Q: Which surface of the sulfurtransferase TusD from Pseudidiomarina aestuarii does this 65-residue minibinder cover? Here are the two chains.
Target: MAALVLALHQSLDEGVPLQQSSLLAYHYAQAALLSGHQILQVFFYQDAVQLARCDLHDPLLKTTQQLWQQLAQQHDFDLVYCATIAEREFGLQREDIAVGFIGAGVTEFAQAAARANRVLQF
Starting binder: NDEYETIHKLMLRALEFEIGDDDDEELFKAVFKAFKKARKKAKNIEEFYSLFLKAVIPILDKRNQ

Modelled complex:
Amino acid sequence: MAALVLALHQSLDEGVPLQQSSLLAYHYAQAALLSGHQILQVFFYQDAVQLARCDLHDPLLKTTQQLWQQLAQQHDFDLVYCATIAEREFGLQREDIAVGFIGAGVTEFAQAAARANRVLQF
Amino acid sequence: NDEYETIHKLMLRALEFEIGDDDDEELFKAVFKAFKKARKKAKNIEEFYSLFLKAVIPILDKRNQ
Repeated sequence: MAALVLALHQSLDEGVPLQQSSLLAYHYAQAALLSGHQILQVFFYQDAVQLARCDLHDPLLKTTQQLWQQLAQQHDFDLVYCATIAEREFGLQREDIAVGFIGAGVTEFAQAAARANRVLQF
Repeated sequence: NDEYETIHKLMLRALEFEIGDDDDEELFKAVFKAFKKARKKAKNIEEFYSLFLKAVIPILDKRNQ
């Protein structure tokens, strides 16, 4: 059994849509959980903070968000978005965030990553 | 840009972040074999994700032993 932290960055991707990189991360999380591993946190950073919005209109992004919310609830792990990036780059306040996403900073991510056996960045 | 090829590229990139500066040719060869097998067997993209990542997890588990 390994303890995992997954980070979604998107801004590092060369034109790959946010939905595609997040969907890969989601399927990796599912496969890891089925293998008996634990997820400590999924961290949404850079452009990926937008997956935490309560007002998503793109059906693919909305479906991906719902998949994350369901998985986190079923397996009791945190969906964490970088509150600083969300506010600074996208003007998102707490009321703009969907239920089930927790606002935090890179310090909280670093603490979770230090506890993890495996950290993957998508 | 084939969607399957993009998924393979993204998975390799995620692994590179995890292993850092290490150059693990055996890891990347094993993941490529898993990719080819899943691509040949899967009927659609959803089945591909399942088959591919189900194979990737134990490859990483073995590396950590």

A: It covers a face built from a helical stretch, target residues Gln20 to Ser35, beside a strand running from Arg118 to Phe122, with loop residues such as Glu14, Val16 and His37 at the edges. Much of that face is greasy: Leu23, Leu24, Tyr28, Ala31 and Ala32 form its middle. Polar and charged groups sit around it. The binder lays two helices there. On helix 1, Leu10, Met11, Ala14 and Phe17 face the target; on helix 3, Tyr49, Leu53, Ile57 and Leu60 do, while Asp61 pairs with the target's Arg118 and His37. No binder discussed here has been made or assayed; the structures and the binding effects are all computed.

Q: Trial 1 makes three swaps: threonine 6 to leucine, leucine 10 to methionine and tyrosine 49 to methionine. In the parent, Thr6 touches the target's Gln20, Leu10 sits against Val16 and Ser21, and Tyr49 covers Leu23, Leu24 and His27. In what direction, if any, would they move binding?

A: Downward, and by a large margin, in the prediction. The model no longer settles on a trustworthy placement, so there are no new contacts to read. Perhaps the reshaped greasy side chains fit the surface less well, but the trial cannot say which swap does the harm. The parent stays.

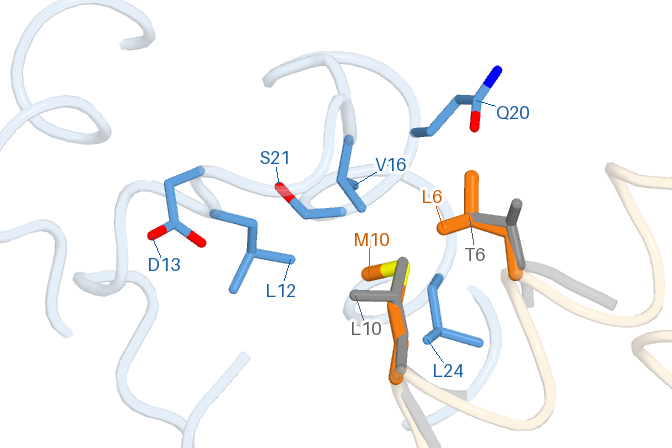
Close-up of threonine 6 to leucine and leucine 10 to methionine, with the old side chains in gray, the new ones in orange and target residues including Val16, Gln20 and Leu24 in blue. In every panel, a dashed line is a polar contact in that particular model; the discussion ignores those that don't recur across predictions.

Q: Trial 2 swaps glutamate 3 to tyrosine, leucine 10 to tyrosine and aspartate 61 to methionine. Glu3 only grazes Gln20, Leu10 rests on Val16 and Ser21, and Asp61 holds Arg118 by charge and His37 by a hydrogen bond. If you have time, could you check whether this gives the target a stronger partner than the parent?

A: No, a weaker one is predicted. Tyr3 now lies against Gln20, but Tyr10 keeps Val16 and loses Ser21. Met61 gathers contacts with the target's Ala2, Leu4, His37 and Arg118, yet cannot replace the salt bridge, and that lost charge pairing is a likely part of the cost. Nearby, Leu60 gives up Tyr28 while its backbone gains a hydrogen bond to Arg118. The three effects can't be separated, and the parent is unchanged.

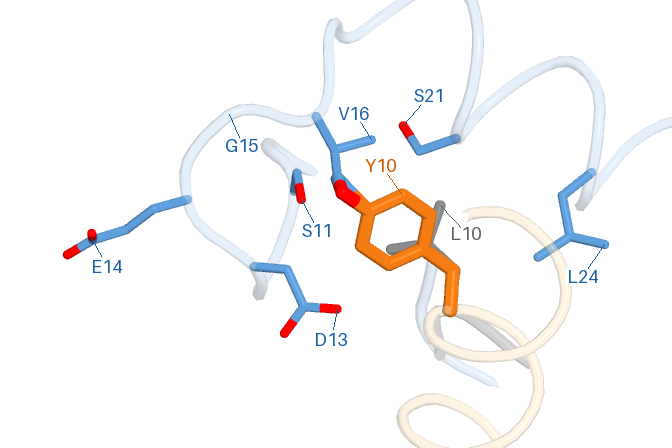
Close-up of leucine 10 to tyrosine, with target residues including Val16, Ser21 and Leu24.

Q: Trial 3 is a single swap, threonine 6 to arginine, at the helix 1 position that touches Gln20. Is the binder improved by it?

A: It appears not; predicted binding worsens greatly. The complex has no reliable placement, so the contacts can't explain the loss. One inference is that a long, charged side chain is poorly tolerated where a small one sat. The parent keeps Thr6.

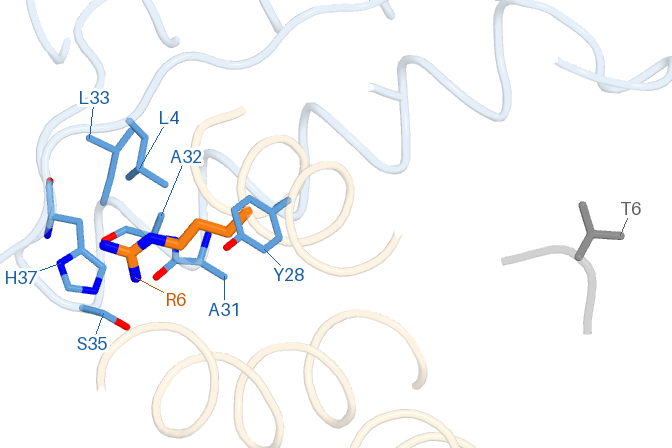
Close-up of threonine 6 to arginine laid onto the parent's pose, with target residues including Tyr28, Ala31 and Ala32.

Q: Trial 4 works along helix 3: tyrosine 49 to methionine, serine 50 to isoleucine and leucine 53 to serine. Tyr49 covers Leu23, Leu24 and His27, Ser50 has no steady contact, and Leu53 lies on Leu24, His27 and Tyr28. Would this variant bind better or worse than the parent?

A: Better than the parent, by a plain margin, as predicted. Met49 keeps all three of the tyrosine's contacts and adds Gln20. Ile50 now reaches His27. Ser53 keeps Tyr28 and forms a hydrogen bond to its backbone. Elsewhere Ile7 gains Leu24 and Glu46 gains Leu23 and His27, while Leu60 loses its firm hold on Tyr28. A likely reason is the extra greasy contact at 49 and 50, though the three swaps share the credit. All three carry forward in the new parent.

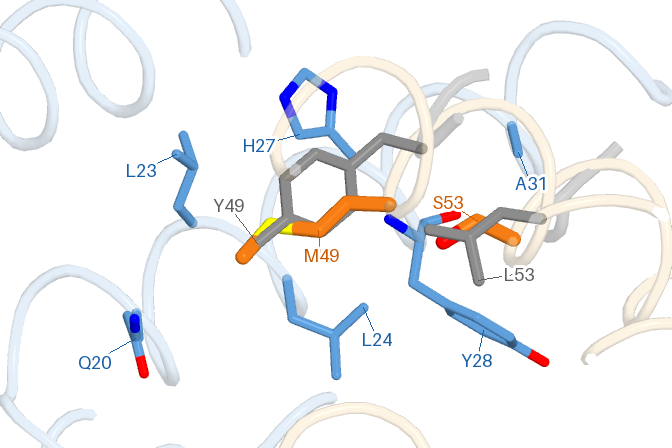
Close-up of tyrosine 49 to methionine and leucine 53 to serine, with target residues including Leu23, Leu24, His27 and Tyr28.

Q: Trial 5 brings in three aromatics: arginine 13 to tyrosine, valine 56 to tryptophan and leucine 60 to tyrosine. In the parent all three positions touch the target only lightly: Arg13 at Asp13 and Gln121, Val56 at Tyr28, Leu60 at Tyr28 and Arg118. Which way does binding move?

A: Downward, sharply, by prediction, and the pose is no longer dependable. Three large rings may simply be too bulky for the edges of this interface. Nothing here singles out one of them, and the parent stays.

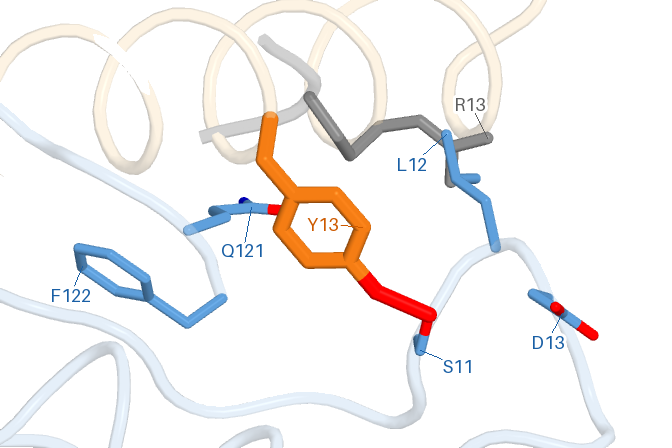
Close-up of arginine 13 to tyrosine, with target residues including Asp13, Gln121 and Phe122.

Q: Trial 6 tests leucine 10 to phenylalanine alone. Leu10 now sits against Val16, Ser21 and Leu24. Does the target gain a stronger partner?

A: No, a much weaker one is expected. Both side chains are greasy, so size and shape are the likelier problem: the ring is bulkier than leucine. With no trustworthy pose, that remains a guess. Leu10 stays in the parent.

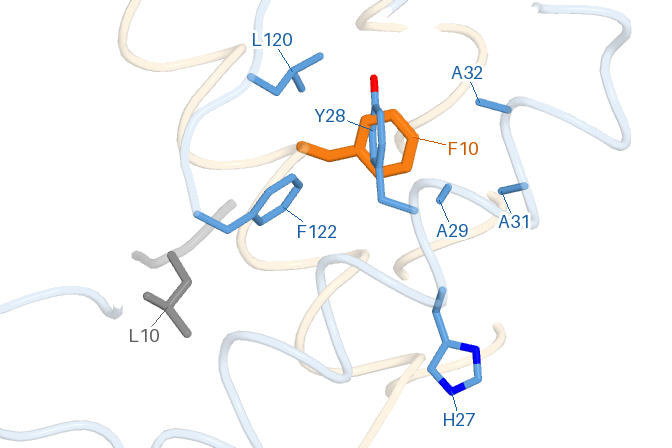
Close-up of leucine 10 to phenylalanine laid onto the parent's pose, with target residues including Tyr28, Leu120 and Phe122.

Q: Trial 7 swaps isoleucine 57 to lysine. Ile57, on helix 3, nestles against Tyr28, Ala31 and Ala32. Is the binder improved?

A: It appears not; the predicted loss is large, and no firm placement survives. The probable reason is that lysine puts a charge where the target offers mostly greasy surface. The parent keeps Ile57.

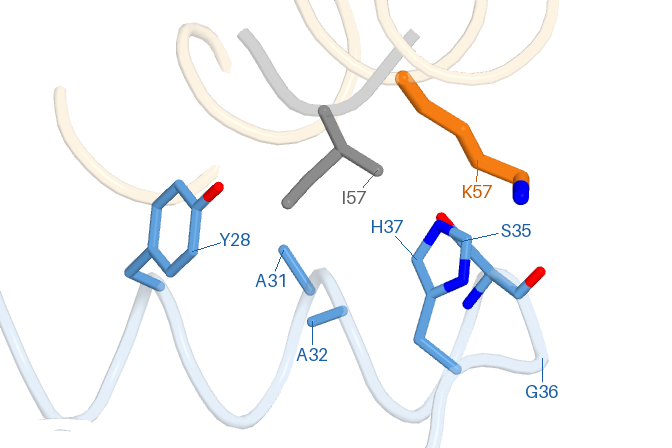
Close-up of isoleucine 57 to lysine laid onto the parent's pose, with target residues including Tyr28, Ala31 and Ala32.

Q: Trial 8 combines glutamate 3 to arginine, alanine 14 to serine and leucine 60 to arginine. Ala14 rests on the strand residues Leu120 and Phe122; Glu3 brushes Gln20, and Leu60 brushes Tyr28 and Arg118. Better or worse than the parent?

A: Far worse, in the prediction, with no pose to rely on. Arg60 would bring positive charge near the target's own Arg118, which may repel it. Whether that outweighs the other two swaps is unknown. The parent is unchanged.

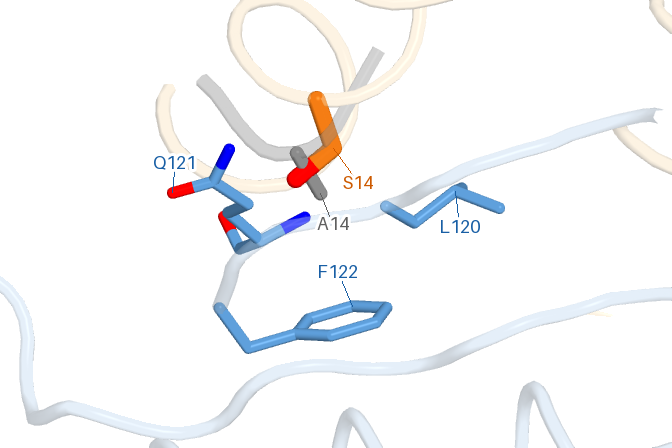
Close-up of alanine 14 to serine laid onto the parent's pose, with target residues Leu120, Gln121 and Phe122.

Q: Trial 9 swaps phenylalanine 17 to glycine, isoleucine 50 to serine and lysine 54 to phenylalanine. Phe17 lightly meets Val119 and Gln121, Ile50 sits on His27, and Lys54 skims Ala31 and Leu34. Where does binding go?

A: Down, by a large predicted margin, and the placement becomes unreliable. Two greasy side chains that face the target are removed at once, which may cost more than the new phenylalanine returns. The swaps can't be judged singly, and the parent stays.

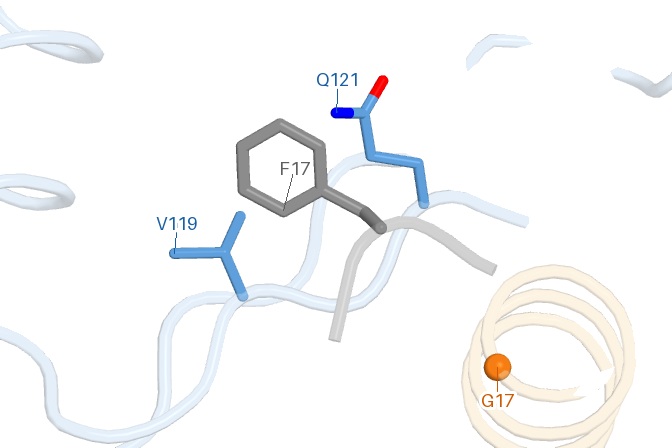
Close-up of phenylalanine 17 to glycine laid onto the parent's pose, with target residues Val119 and Gln121.

Q: Trial 10 changes glutamate 16 to arginine, on helix 1, where the side chain has no steady contact with the target. Could this make a stronger partner than the parent?

A: Yes, a much stronger one, according to the prediction. Arg16 still makes no steady contact itself; the one listed gain is that neighboring Phe17 now reaches Leu120. That seems too little to explain so large a change. Reversing the charge may help indirectly, but the contacts don't show how. Arg16 joins Met49, Ile50 and Ser53 in the new parent.

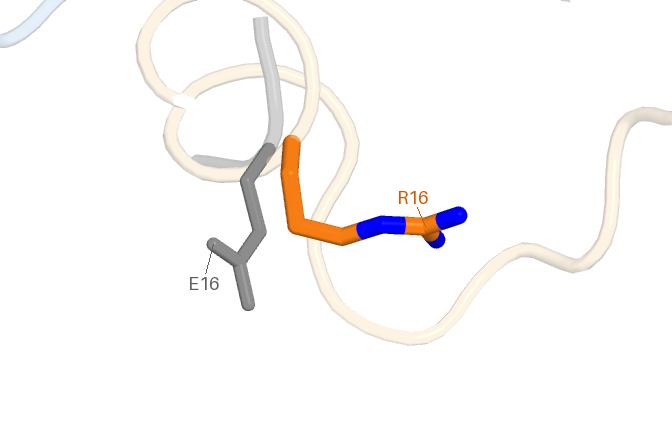
Close-up of glutamate 16 to arginine, with no target residue near enough to be drawn.

Q: Trial 11 swaps threonine 6 to arginine, isoleucine 57 to valine and leucine 60 to isoleucine. In this parent Thr6 touches Val16, Ile57 still covers Tyr28, Ala31 and Ala32, and Leu60 lies on Arg118. Is that an improvement?

A: It appears not; binding is predicted to fall steeply, again without a usable pose. Arg6 is a suspect, since the same swap alone did great harm in an earlier parent. The shares of Val57 and Ile60 remain unclear here. Nothing carries forward.

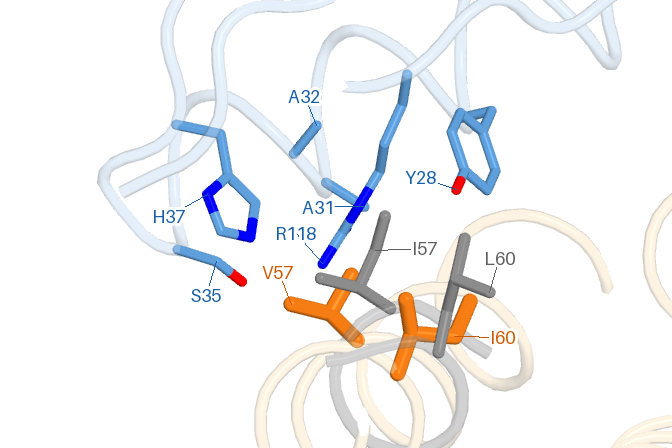
Close-up of isoleucine 57 to valine and leucine 60 to isoleucine laid onto the parent's pose, with target residues including Tyr28, Ala31, Ala32 and Arg118.

Q: Trial 12 joins threonine 6 to arginine and leucine 10 to phenylalanine with asparagine 44 to serine. Thr6 touches Val16, Leu10 holds Val16, Ser21 and Leu24, and Asn44 lies in a loop without steady contact. Better or worse?

A: Much worse than the parent, the prediction says, and the binder's position can't be trusted. Charge at 6 and a bulky ring at 10 each did similar damage alone in the earlier parent, so they are the likelier causes. Ser44 can't be judged from this. The parent stays.

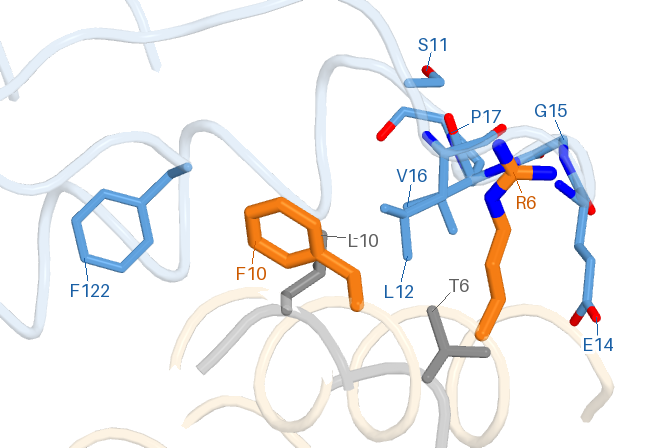
Close-up of threonine 6 to arginine and leucine 10 to phenylalanine laid onto the parent's pose, with target residues including Glu14, Val16 and Phe122.

Q: Trial 13 is a conservative swap, lysine 9 to arginine. Lys9 forms a salt bridge with the target's Glu14. In what direction does it move binding?

A: No clear direction; predicted binding stays about where it was. Arg9 gives up Glu14 and only lightly meets the target's Asp13 and Val16, while the binder's Arg13 gains a salt bridge with that Asp13. One charge pairing replaces another, which may be why the result is level. The parent keeps Lys9.

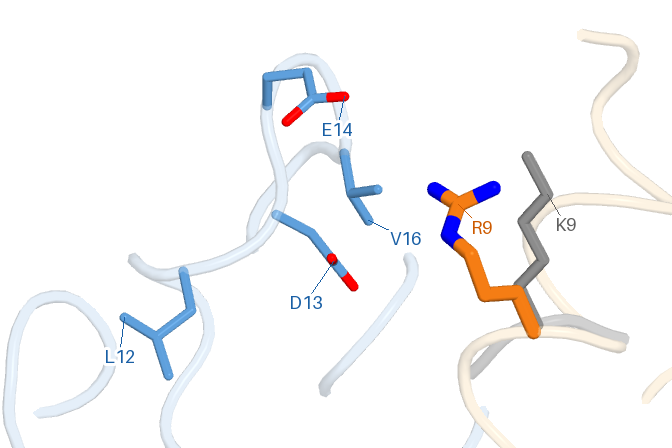
Close-up of lysine 9 to arginine, with target residues Leu12, Asp13, Glu14 and Val16.

Q: Trial 14 isolates isoleucine 57 to valine, a slightly smaller greasy side chain facing Tyr28, Ala31 and Ala32. Does it give a stronger partner?

A: No, a far weaker one is predicted. Val57 still meets the same three residues, but Phe17 loses Leu120. Valine's smaller bulk may fill the site less well, though the contacts alone don't account for so large a drop. Ile57 remains in the parent.

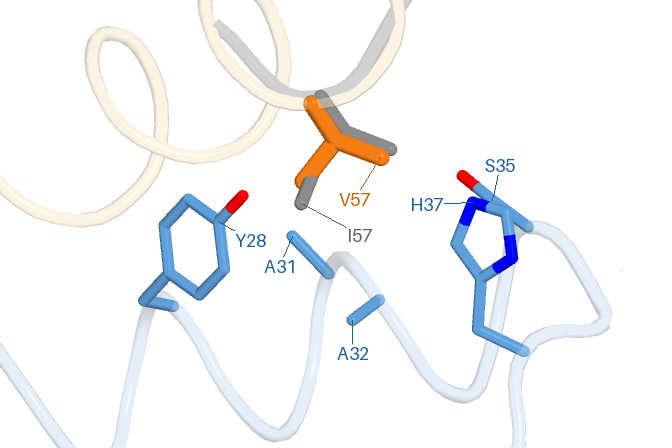
Close-up of isoleucine 57 to valine, with target residues including Tyr28, Ala31 and Ala32.

Q: Trial 15 puts lysine 9 to arginine, leucine 10 to phenylalanine and isoleucine 57 to valine together. The old residues hold Glu14; Val16, Ser21 and Leu24; and Tyr28, Ala31 and Ala32, in that order. Is the binder improved?

A: It appears not; the predicted loss is large and the pose isn't dependable. Arg9 was neutral alone, so the changed greasy shapes at 10 and 57, each harmful alone, are the likelier reason. The parent is unchanged.

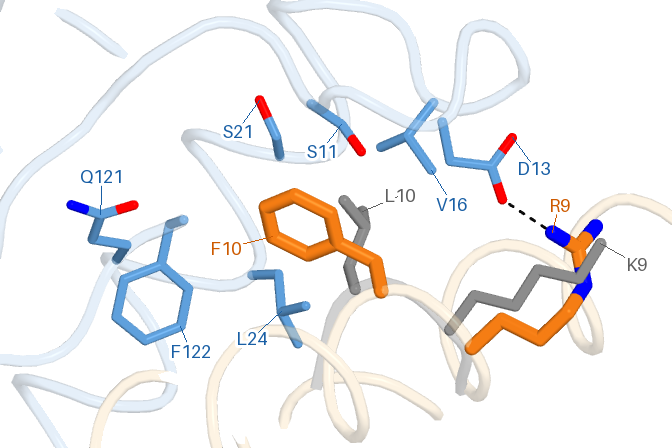
Close-up of lysine 9 to arginine and leucine 10 to phenylalanine, with target residues including Asp13, Val16, Ser21 and Leu24.

Q: Trial 16 swaps aspartate 21 to glutamate, in a loop with no steady contact to the target. Better or worse than the parent?

A: Neither; the two are predicted to be about the same. Glu21 also makes no steady contact, and the negative charge is kept, so little would be expected to change. The parent keeps Asp21.

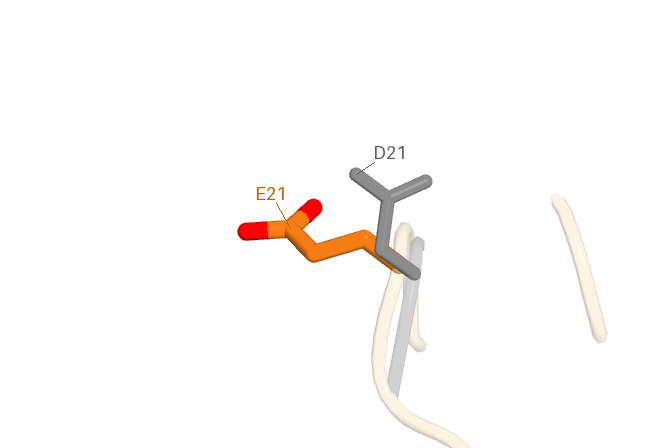
Close-up of aspartate 21 to glutamate, with no target residue near enough to be drawn.

Q: Trial 17 swaps leucine 10 to alanine, isoleucine 50 to histidine and isoleucine 57 to valine. Leu10 covers Val16, Ser21 and Leu24, Ile50 sits on His27, and Ile57 meets Tyr28, Ala31 and Ala32. Which way does binding move?

A: Steeply downward, in the prediction, and the binder lands in a different place. Ala10 now touches Gln46, His50 hydrogen-bonds to the backbone of Ala113 and Ala116 and lies on Val119, and Val57 meets Ala110, Gln111 and Ala114. Trimming greasy bulk at 10 and 57 may loosen the original fit, but the swaps can't be separated. The parent stands.

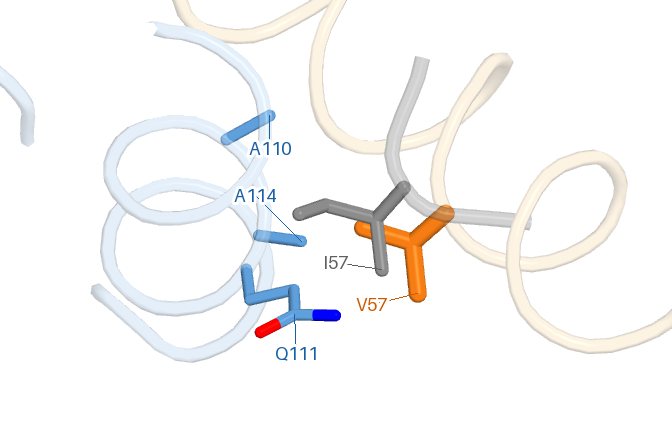
Close-up of isoleucine 57 to valine, with the old binder laid onto the new pose and target residues Ala110, Gln111 and Ala114.

Q: Which design is the best overall, then?

A: The parent from trial 10, predicted to bind far better than the starting binder. It carries four swaps: glutamate 16 to arginine, tyrosine 49 to methionine, serine 50 to isoleucine and leucine 53 to serine.
Final binder: NDEYETIHKLMLRALRFEIGDDDDEELFKAVFKAFKKARKKAKNIEEFMILFSKAVIPILDKRNQ

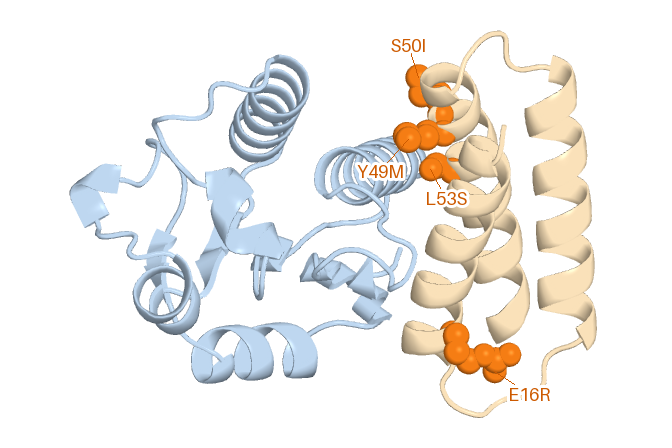
The whole final complex, with the target in pale blue, the binder in pale orange and the side chains that differ from the start as orange spheres.

Q: What does this target want from a binder?

A: The predictions favor a greasy core of well-fitted side chains with charges at its rim. Position 57 wants isoleucine: valine and lysine each fail alone. Position 10 wants leucine: phenylalanine fails alone, and tyrosine, methionine and alanine appear only in losing groups. Position 6 favors small threonine and should not be arginine; leucine there is doubtful, having been tried only in a group.

On helix 3, methionine 49, isoleucine 50 and serine 53 work as a set against Leu23, Leu24, His27 and Tyr28, but their separate worth is unknown. Keeping Ala14, Phe17 and Leu60 is the safer choice, since their replacements appear only in losing groups.

At the rim, position 9 accepts either lysine or arginine near the target's acidic Asp13 and Glu14. Aspartate 61 suits Arg118 and His37, and its one replacement, methionine, came in a weaker group. Away from the contacts, arginine at 16 is strongly favored for reasons the model doesn't reveal, while aspartate and glutamate serve equally at 21. What the predictions warn against most clearly is charge at 6 or 57, and a change of greasy shape at 10 or 57, even a small one at 57.